Let's begin with a phenylalanine. It sat on a strand of our target, a DUF3168 domain-containing protein from Clostridium, amid a site made of strands, loops and a stretch of helix. Facing it was a minibinder of 65 residues, with two helices at the interface.

Here is the target: MSKTIELRKLIVKLLKEVNKSVFYENANDKAEYPYIVYNLDNMNTVNYPRNDIILTIDVWDRNKDTVTVETLADKIEDILNMLNKPNEKSFPTFYLEDRMSIDDEDPLIRRRQLKFKIENYYIGG

And the starting binder: MSESRSGRRAREREINARQWAIRDKEFAKAEKLLAELRAAGGSEEELRALLREYFPKILEEWAKL

Co-folded model of the target and the binder:
């Protein structure tokens, strides 16, 4: 199994501890608020066998207040920030680089974006 | 006296900070050697083999926490 797919499985498992609705890249048209969307972007390969990856997580809610969206973002931060998750093939670590509120044209839409740097030391193969 | 939920979380954060410090120290050593091996034309397998030596060093120190 590819190292990228293994990392995605870990991430989705952790995010599903926070909320039942978790999507990679895009929510589908049946998504109910609140939901989580995550993305992975490789930064570079010059540090092989360490892969530097940006994990971007968006928490979406539709509500007159921000209690739910902030609570979910706090839980994601608590689970992922400073996380070490070694296994037999890799040693991914996560740390929070940024957390921000993103405005929408619909004032009831509540969005929080978290960006984590993942340093994934890979020894498989 | 039993450990409270907040006391358990504080202890867990302290252990995590110490784990992170150990990981950073050992991987800093590994990264210096990896840079030298890359410059010498080391293969991907050789680079992974060098890095592989550092996983048990970190895990052994973590077990002492």
């Amino acid at each position: 199994m590819s190292k990228t797919i293994e990392l995605r499985k870990l991430i989705v498992k952790l995010l599903k501890e926070v909320n039942k609705s978790v999507f990679y890249e895009n929510a589908n048209d049946k998504a109910e608020y609140p939901y989580i969307v995550y993305n992975l972007d490789n930064m570079n390969t010059v540090n092989y066998p360490r892969n530097d990856i940006i994990l971007t997580i968006d928490v979406w809610d539709r509500n007159k207040d921000t209690v739910t969206v902030e609570t979910l973002a706090d839980k994601i931060e608590d689970i992922l920030n400073m996380l070490n998750k070694p296994n037999e093939k890799s040693f991914p670590t996560f740390y929070l680089e940024d957390r921000m509120s993103i405005d929408d044209e619909d004032p009831l839409i509540r969005r929080r974006q978290l960006k984590f740097k993942i340093e994934n030391y890979y020894i498989g193969g | 006296m039993s450990e409270s939920r907040s006391g358990r979380r504080a202890r867990e954060r302290e252990i995590n900070a110490r784990q992170w410090a150990i990981r950073d120290k050992e991987f800093a050593k590994a990264e210096k050697l990896l840079a030298e091996l890359r410059a010498a034309g080391g293969s991907e397998e050789e680079l992974r083999a060098l890095l592989r030596e550092y996983f048990p060093k970190i895990l052994e120190e973590w077990a002492k926490l």

Every structure and outcome you'll hear about was computed, and none was measured. Each trial mutated the best binder so far, which I'll call the parent. Mutations are always in the binder, and the residues they touch are the target's.

The first trial combined R23E, R48S, R52T and F55Y. R23 had hydrogen-bonded to T93, R48 to Y48 and R52 to the I123 backbone, while F55 lay against S90, F91, Y121 and I123. The result was a large loss of predicted affinity. No reliable pose emerged, perhaps because the arginines' bonds went together.

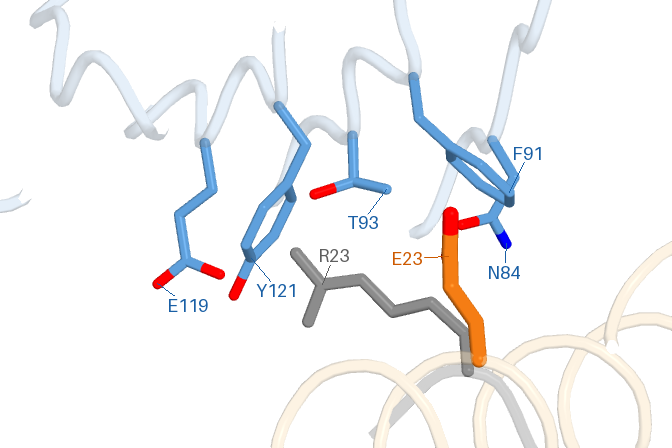
R23E near the target's F91, T93 and E119, laid onto the parent's pose, with the old side chain gray, the new orange and the target blue. Here and below, any dashes link polar atoms that lie close in one sampled model; only those that persist from model to model count as bonds in the text.

Next came N16V, E44F, R48Y and F55Y. N16 had no steady partner, E44 and R48 met the target's Y48, and F55 touched F91 and Y121. With these made, the binder was predicted to grip far more loosely. Its placement was uncertain; new rings may have crowded Y48.

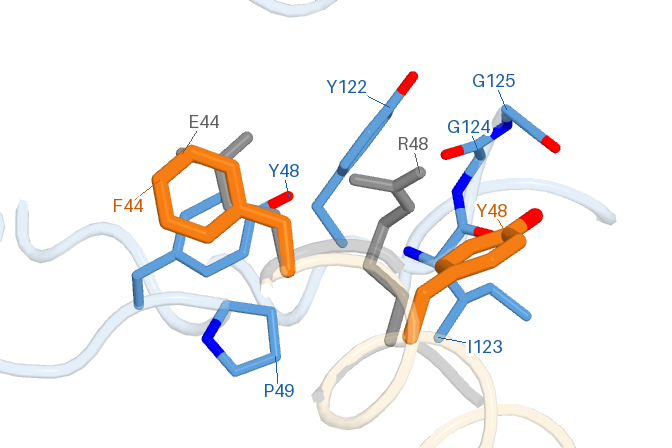
R48Y and E44F near the target's Y48 and I123, laid onto the parent's pose.

The third trial made W20H, R23H and L51F. W20 had covered M82, N84, T93 and Y95, R23 touched F91 and T93, and L51 sat against P49, Y121 and I123. These rendered the binder less sticky in the prediction. Both histidines made hydrogen bonds and F51 reached Y48, but the binder's E44 and L47 lost that tyrosine, possibly displaced by the larger ring.

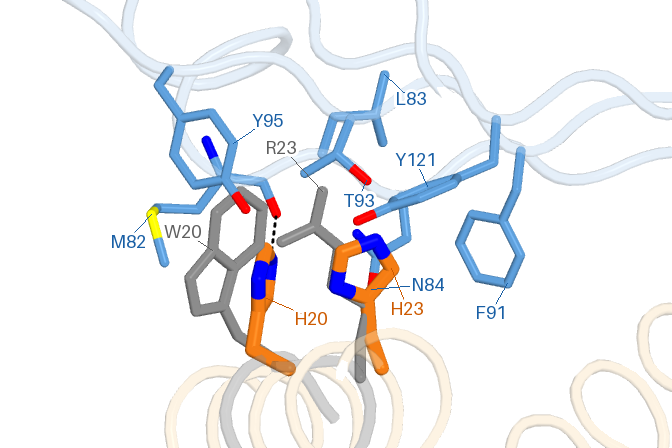
W20H and R23H near the target's M82, T93 and Y95.

Then we had F27M, E31A, E44R and L51E. F27, E31 and L51 had all touched Y121, and E44 touched Y48. Predicted affinity fell steeply, with no dependable pose. A charge in L51's greasy niche was one plausible cause.

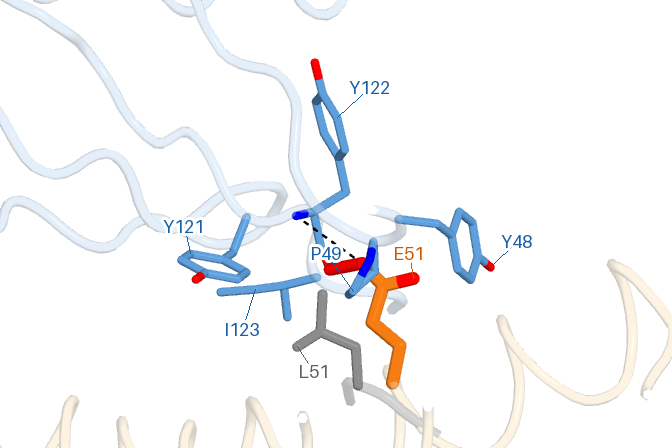
L51E near the target's P49, Y121 and I123.

Trial five brought N16R, R38L, R48I and L51Q. N16 was unengaged, R38 bonded to the backbone of N47 and Y48, R48 bonded to Y48, and L51 lay on P49. The modelled grip became much looser, and the pose unclear. Leucine and isoleucine side chains could not have replaced the arginines' hydrogen bonds.

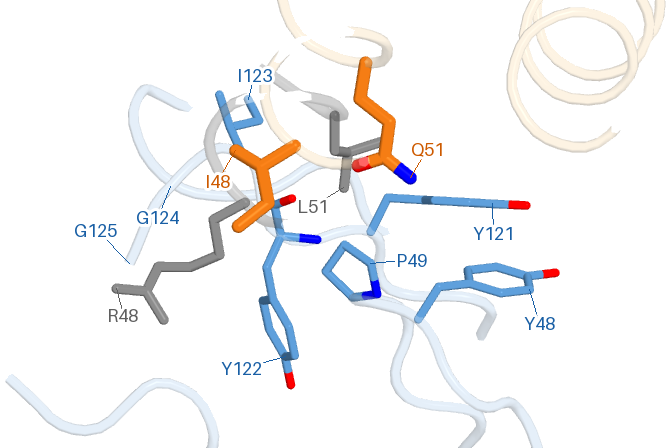
R48I and L51Q near the target's Y48, P49 and I123.

R23S, R38W and L59E followed, where the old residues had met T93, the N47 loop and P86, respectively. The binder came out far less sticky, computationally. Without a trustworthy pose, I can't apportion the blame.

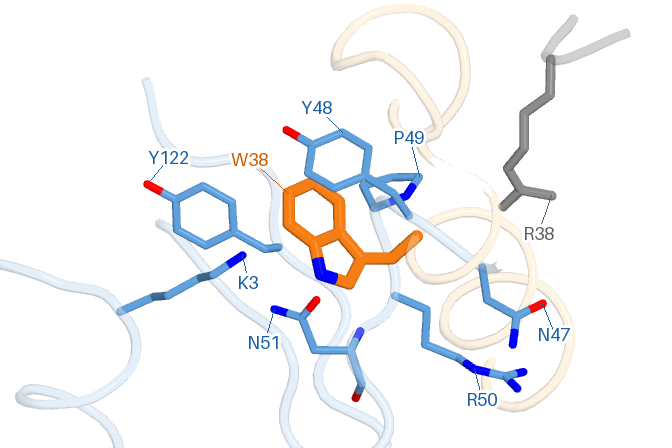
R38W near the target's N47, Y48 and P49, laid onto the parent's pose.

Trial seven was N16R alone, at that unengaged asparagine on the first helix. Predicted affinity rose, and this became the parent. The arginine hydrogen-bonded to the backbone of D78, I79 and N81 and rested on M82 and L83. Helix ends expose carbonyl oxygens, and a long, positive side chain probably suited those here.

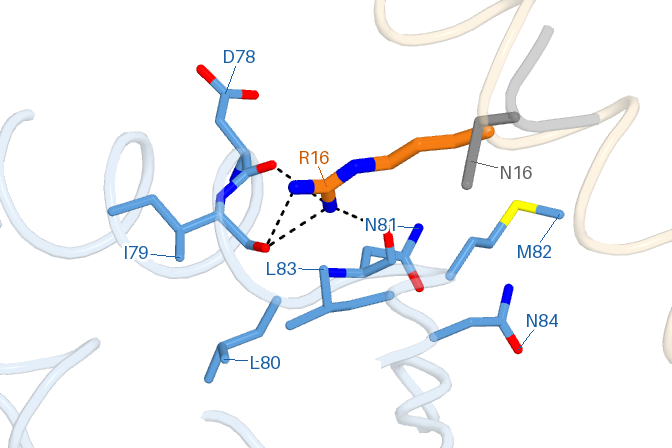
N16R near the target's D78, I79 and N81.

On that parent came R16K, R23Y, E31L and L51F. R16 held the helix end, R23 and E31 now formed salt bridges with E119 and R50, and L51 touched P49. The binder was expected to hold far more loosely. No pose was convincing, and losing the salt bridges may have contributed.

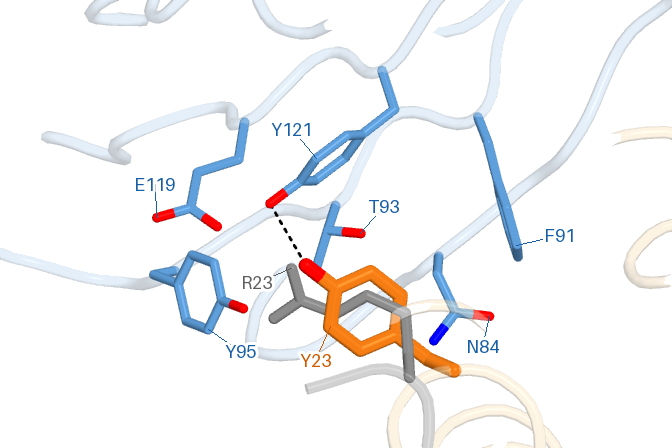
R23Y near the target's F91, T93 and E119.

Trial nine was R38F, replacing the arginine bonded to the backbone of N47 and Y48. It left the modelled binder much less sticky, with no settled pose. Here we can blame a single mutation, and the likely reason is that a phenyl ring cannot donate those hydrogen bonds.

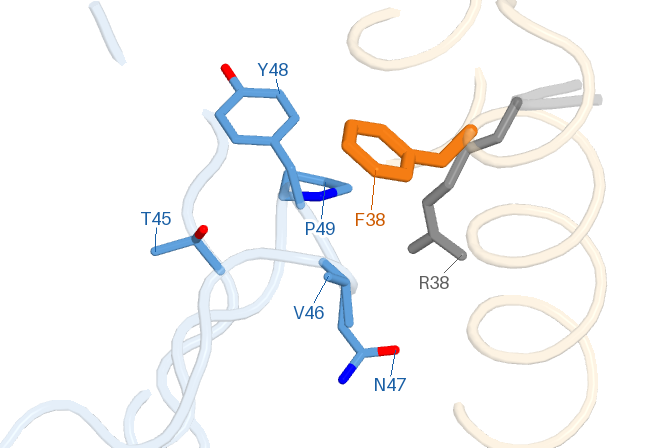
R38F near the target's N47 and Y48, laid onto the parent's pose.

Next were A17Y, W20F, R23N and W62F. A17 had grazed M82, W20 spanned M82 to Y95, R23 paired with E119, and W62 touched N84, P86 and F91. Predicted affinity dropped sharply. Y17 leaned on M82, and the phenylalanines kept most of the tryptophans' contacts. N23 bonded to N84 and T93 but gave up the salt bridge, a possible culprit.

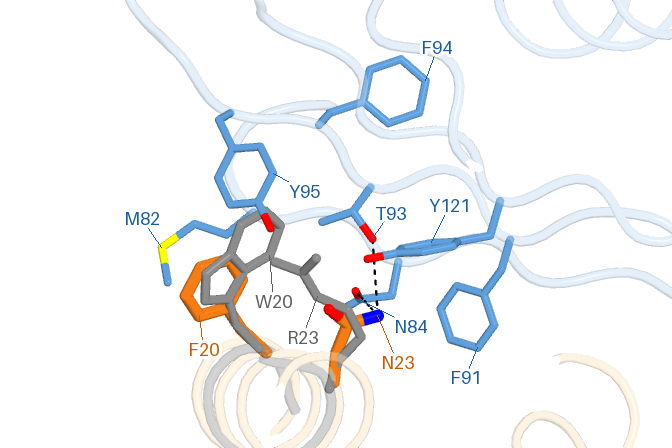
W20F and R23N near the target's M82, N84 and T93.

Trial eleven made E31Q, L51K and F55Y, at residues that all met Y121. The computed grip was far looser, and the pose unresolved. Burying lysine or a hydroxyl against that hydrophobic patch may have been costly.

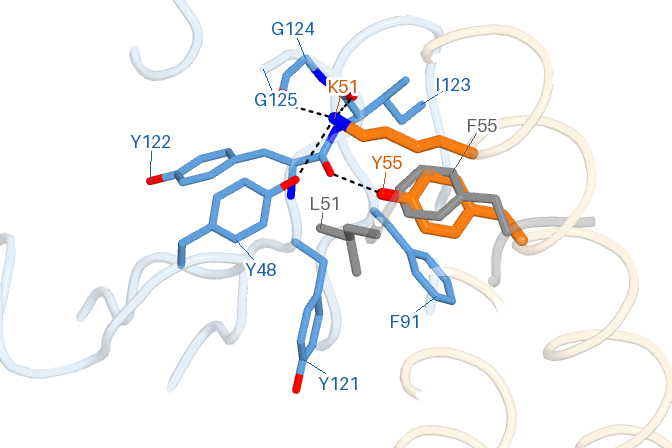
F55Y and L51K near the target's F91, Y121 and I123.

Then came R23E, L51F and I58V. R23 had paired with E119, L51 touched Y121, and I58 touched F91. These made the binder far less sticky in the model, with no credible pose. Glutamate may have been repelled by E119.

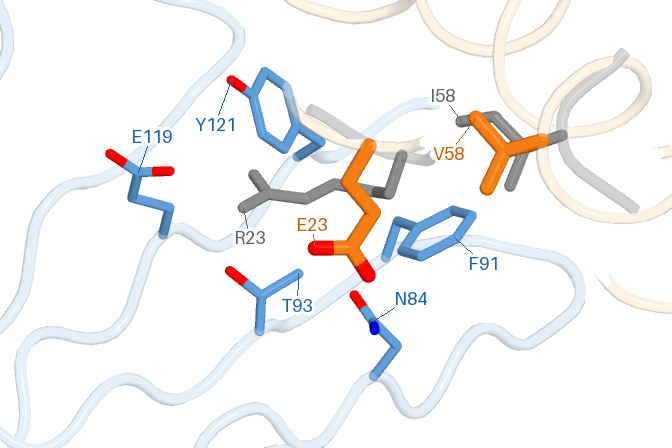
R23E and I58V near the target's F91 and E119, laid onto the parent's pose.

Trial thirteen combined R16V, F27Y, E31I and R52E. R16 had held the helix end, F27 and E31 met Y121, and R52 bonded to the I123 backbone. A large predicted loss followed, and the placement was doubtful. Valine presumably could neither reach nor bond to the helix end.

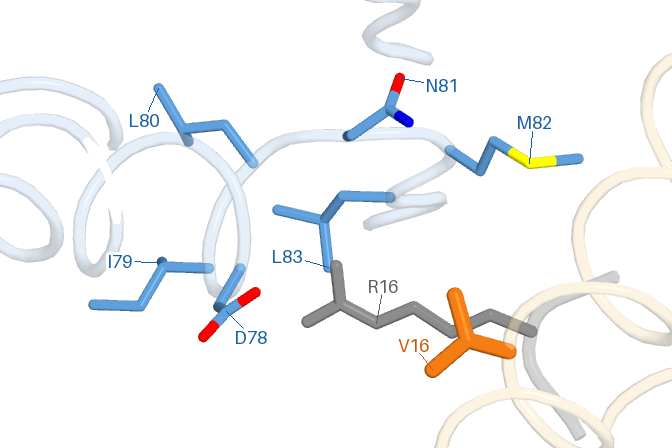
R16V near the target's D78, I79 and N81, laid onto the parent's pose.

F27L, E31K and L47F came next. F27 had touched F91 and Y121, E31 paired with R50, and L47 lay on Y48 and P49. The binder was predicted to grip much more loosely. F47 kept its partners, but L27 lost F91, and K31 found no steady contact, plausibly repelled by the target's R50.

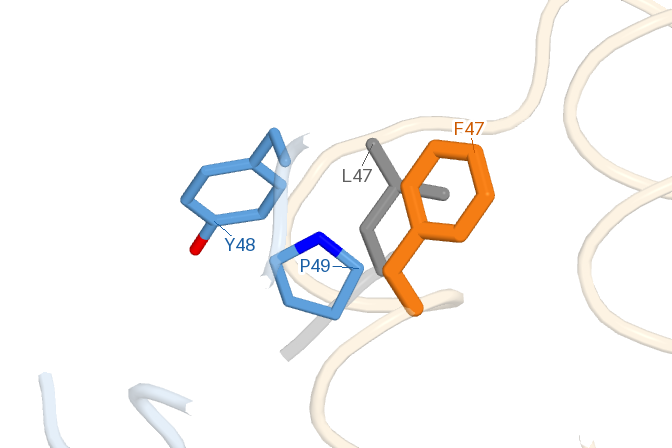
L47F near the target's Y48 and P49.

Trial fifteen made E44G, L47I and R48M, all at residues touching the target's Y48. Modelled stickiness fell a long way, leaving no reliable pose. Glycine may have both uncovered the tyrosine and destabilized the binder's second helix.

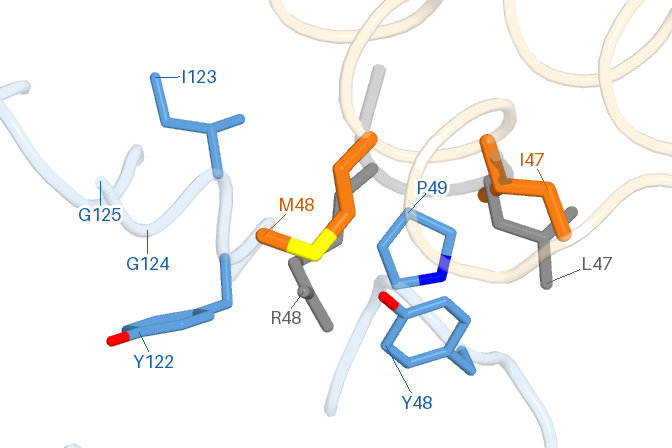
R48M and L47I near the target's Y48, P49 and I123.

Then we had I15L, W20F and R48K. I15 had no steady contact, W20 covered M82, T93, F94 and Y95, and R48 met Y48 and I123. Predicted affinity improved, giving a new parent. L15 remained unengaged, F20 kept all but F94, and K48 traded the Y48 hydrogen bond for one to the G124 backbone. The binder's A17 settled onto M82, suggesting a closer fit, though no single mutation can take the credit.

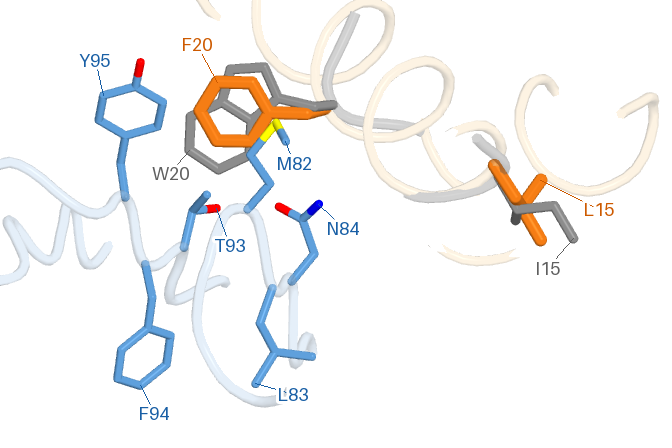
W20F and I15L near the target's M82, T93 and Y95.

Trial seventeen brought R9Q, E31Q and E44V. R9 had formed a salt bridge with D78, E31 another with R50, and E44 touched Y48. The expected grip was far looser, and the pose uncertain. Neutral glutamines probably could not stand in for those charges.

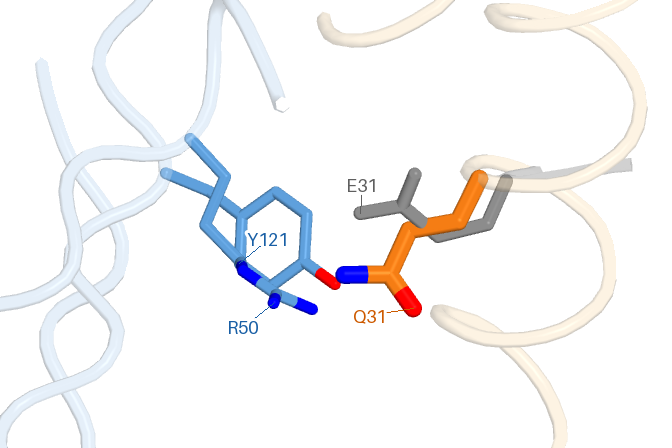
E31Q near the target's R50 and Y121, laid onto the parent's pose.

Next came R16K, D24N, K29E and W62F. R16 held the helix end, D24 sat near the like-charged E119, K29 had no steady partner, and W62 touched N84, P86 and F91. Together they rendered the binder stickier in the prediction, and it became the parent. K16 kept the backbone bonds, F62 kept N84 and F91, and the binder's L59 picked up P86, although R9 lost its salt bridge. Neither N24 nor E29 made steady contact, but removing the charge near E119 may have eased repulsion.

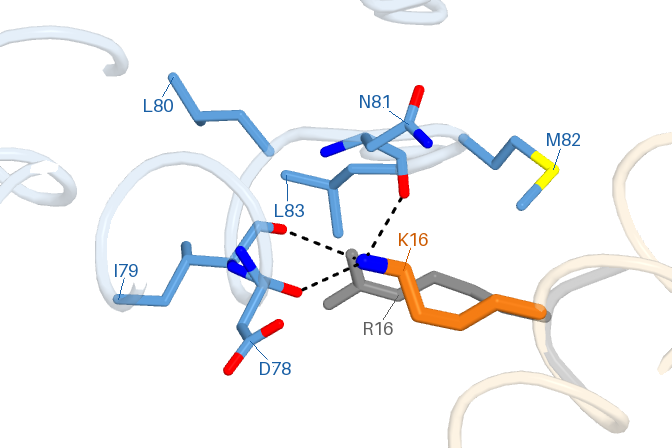
R16K near the target's D78, I79 and N81.

Trial nineteen made K16R, R38Y and F62Y. K16 had bonded to the helix end, R38 to the N47 loop, and F62 lay on N84 and F91. Predicted affinity fell heavily, with no dependable pose. Since arginine had served at position 16 before, and R38F had lost on its own, I suspect R38Y.

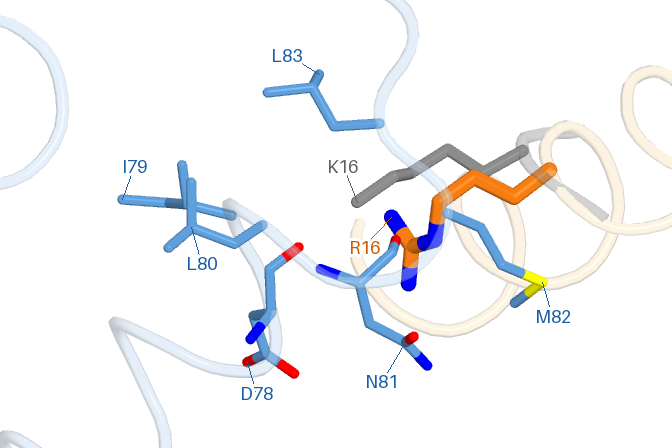
K16R near the target's D78, I79 and N81, laid onto the parent's pose.

So the best design came from trial eighteen, carrying I15L, N16K, W20F, D24N, K29E, R48K and W62F. It was predicted to bind far better than the start, with a confidently modelled interface.

Here is its sequence: MSESRSGRRARERELKARQFAIRNKEFAEAEKLLAELRAAGGSEEELKALLREYFPKILEEFAKL

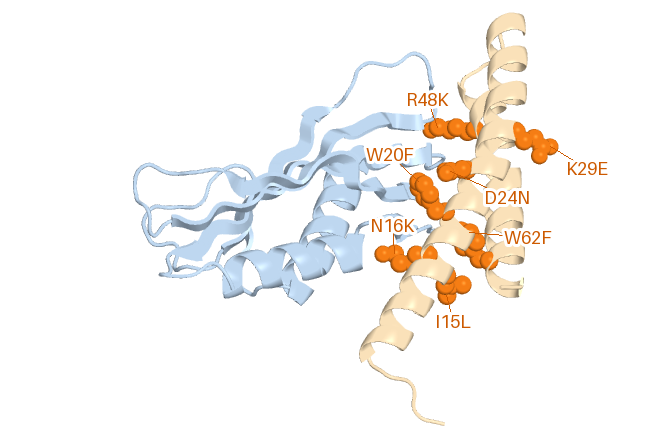
The final complex, with the target pale blue, the binder pale orange and side chains changed from the start as orange spheres.

What, then, did this target want? The predictions favored long, positive side chains aimed at its exposed backbone: arginine or lysine at binder position 16 for the helix end, and arginine at 38 for the N47 loop. Those positions had the only mutations tested alone, so the rest is more tentative.

The models also favored R23 opposite the target's E119, E31 opposite its R50, lysine or arginine at 48, and a neutral residue at 24. Between the polar contacts they favored hydrophobic ones, with the binder's F27, L51, F55 and I58 covering the target's P49, F91, Y121 and I123, and phenylalanine sufficing at 20 and 62. And they argued against rings at 38, against neutralizing or reversing the charges at 23 and 31, and against polar groups or extra bulk at 51 and 55.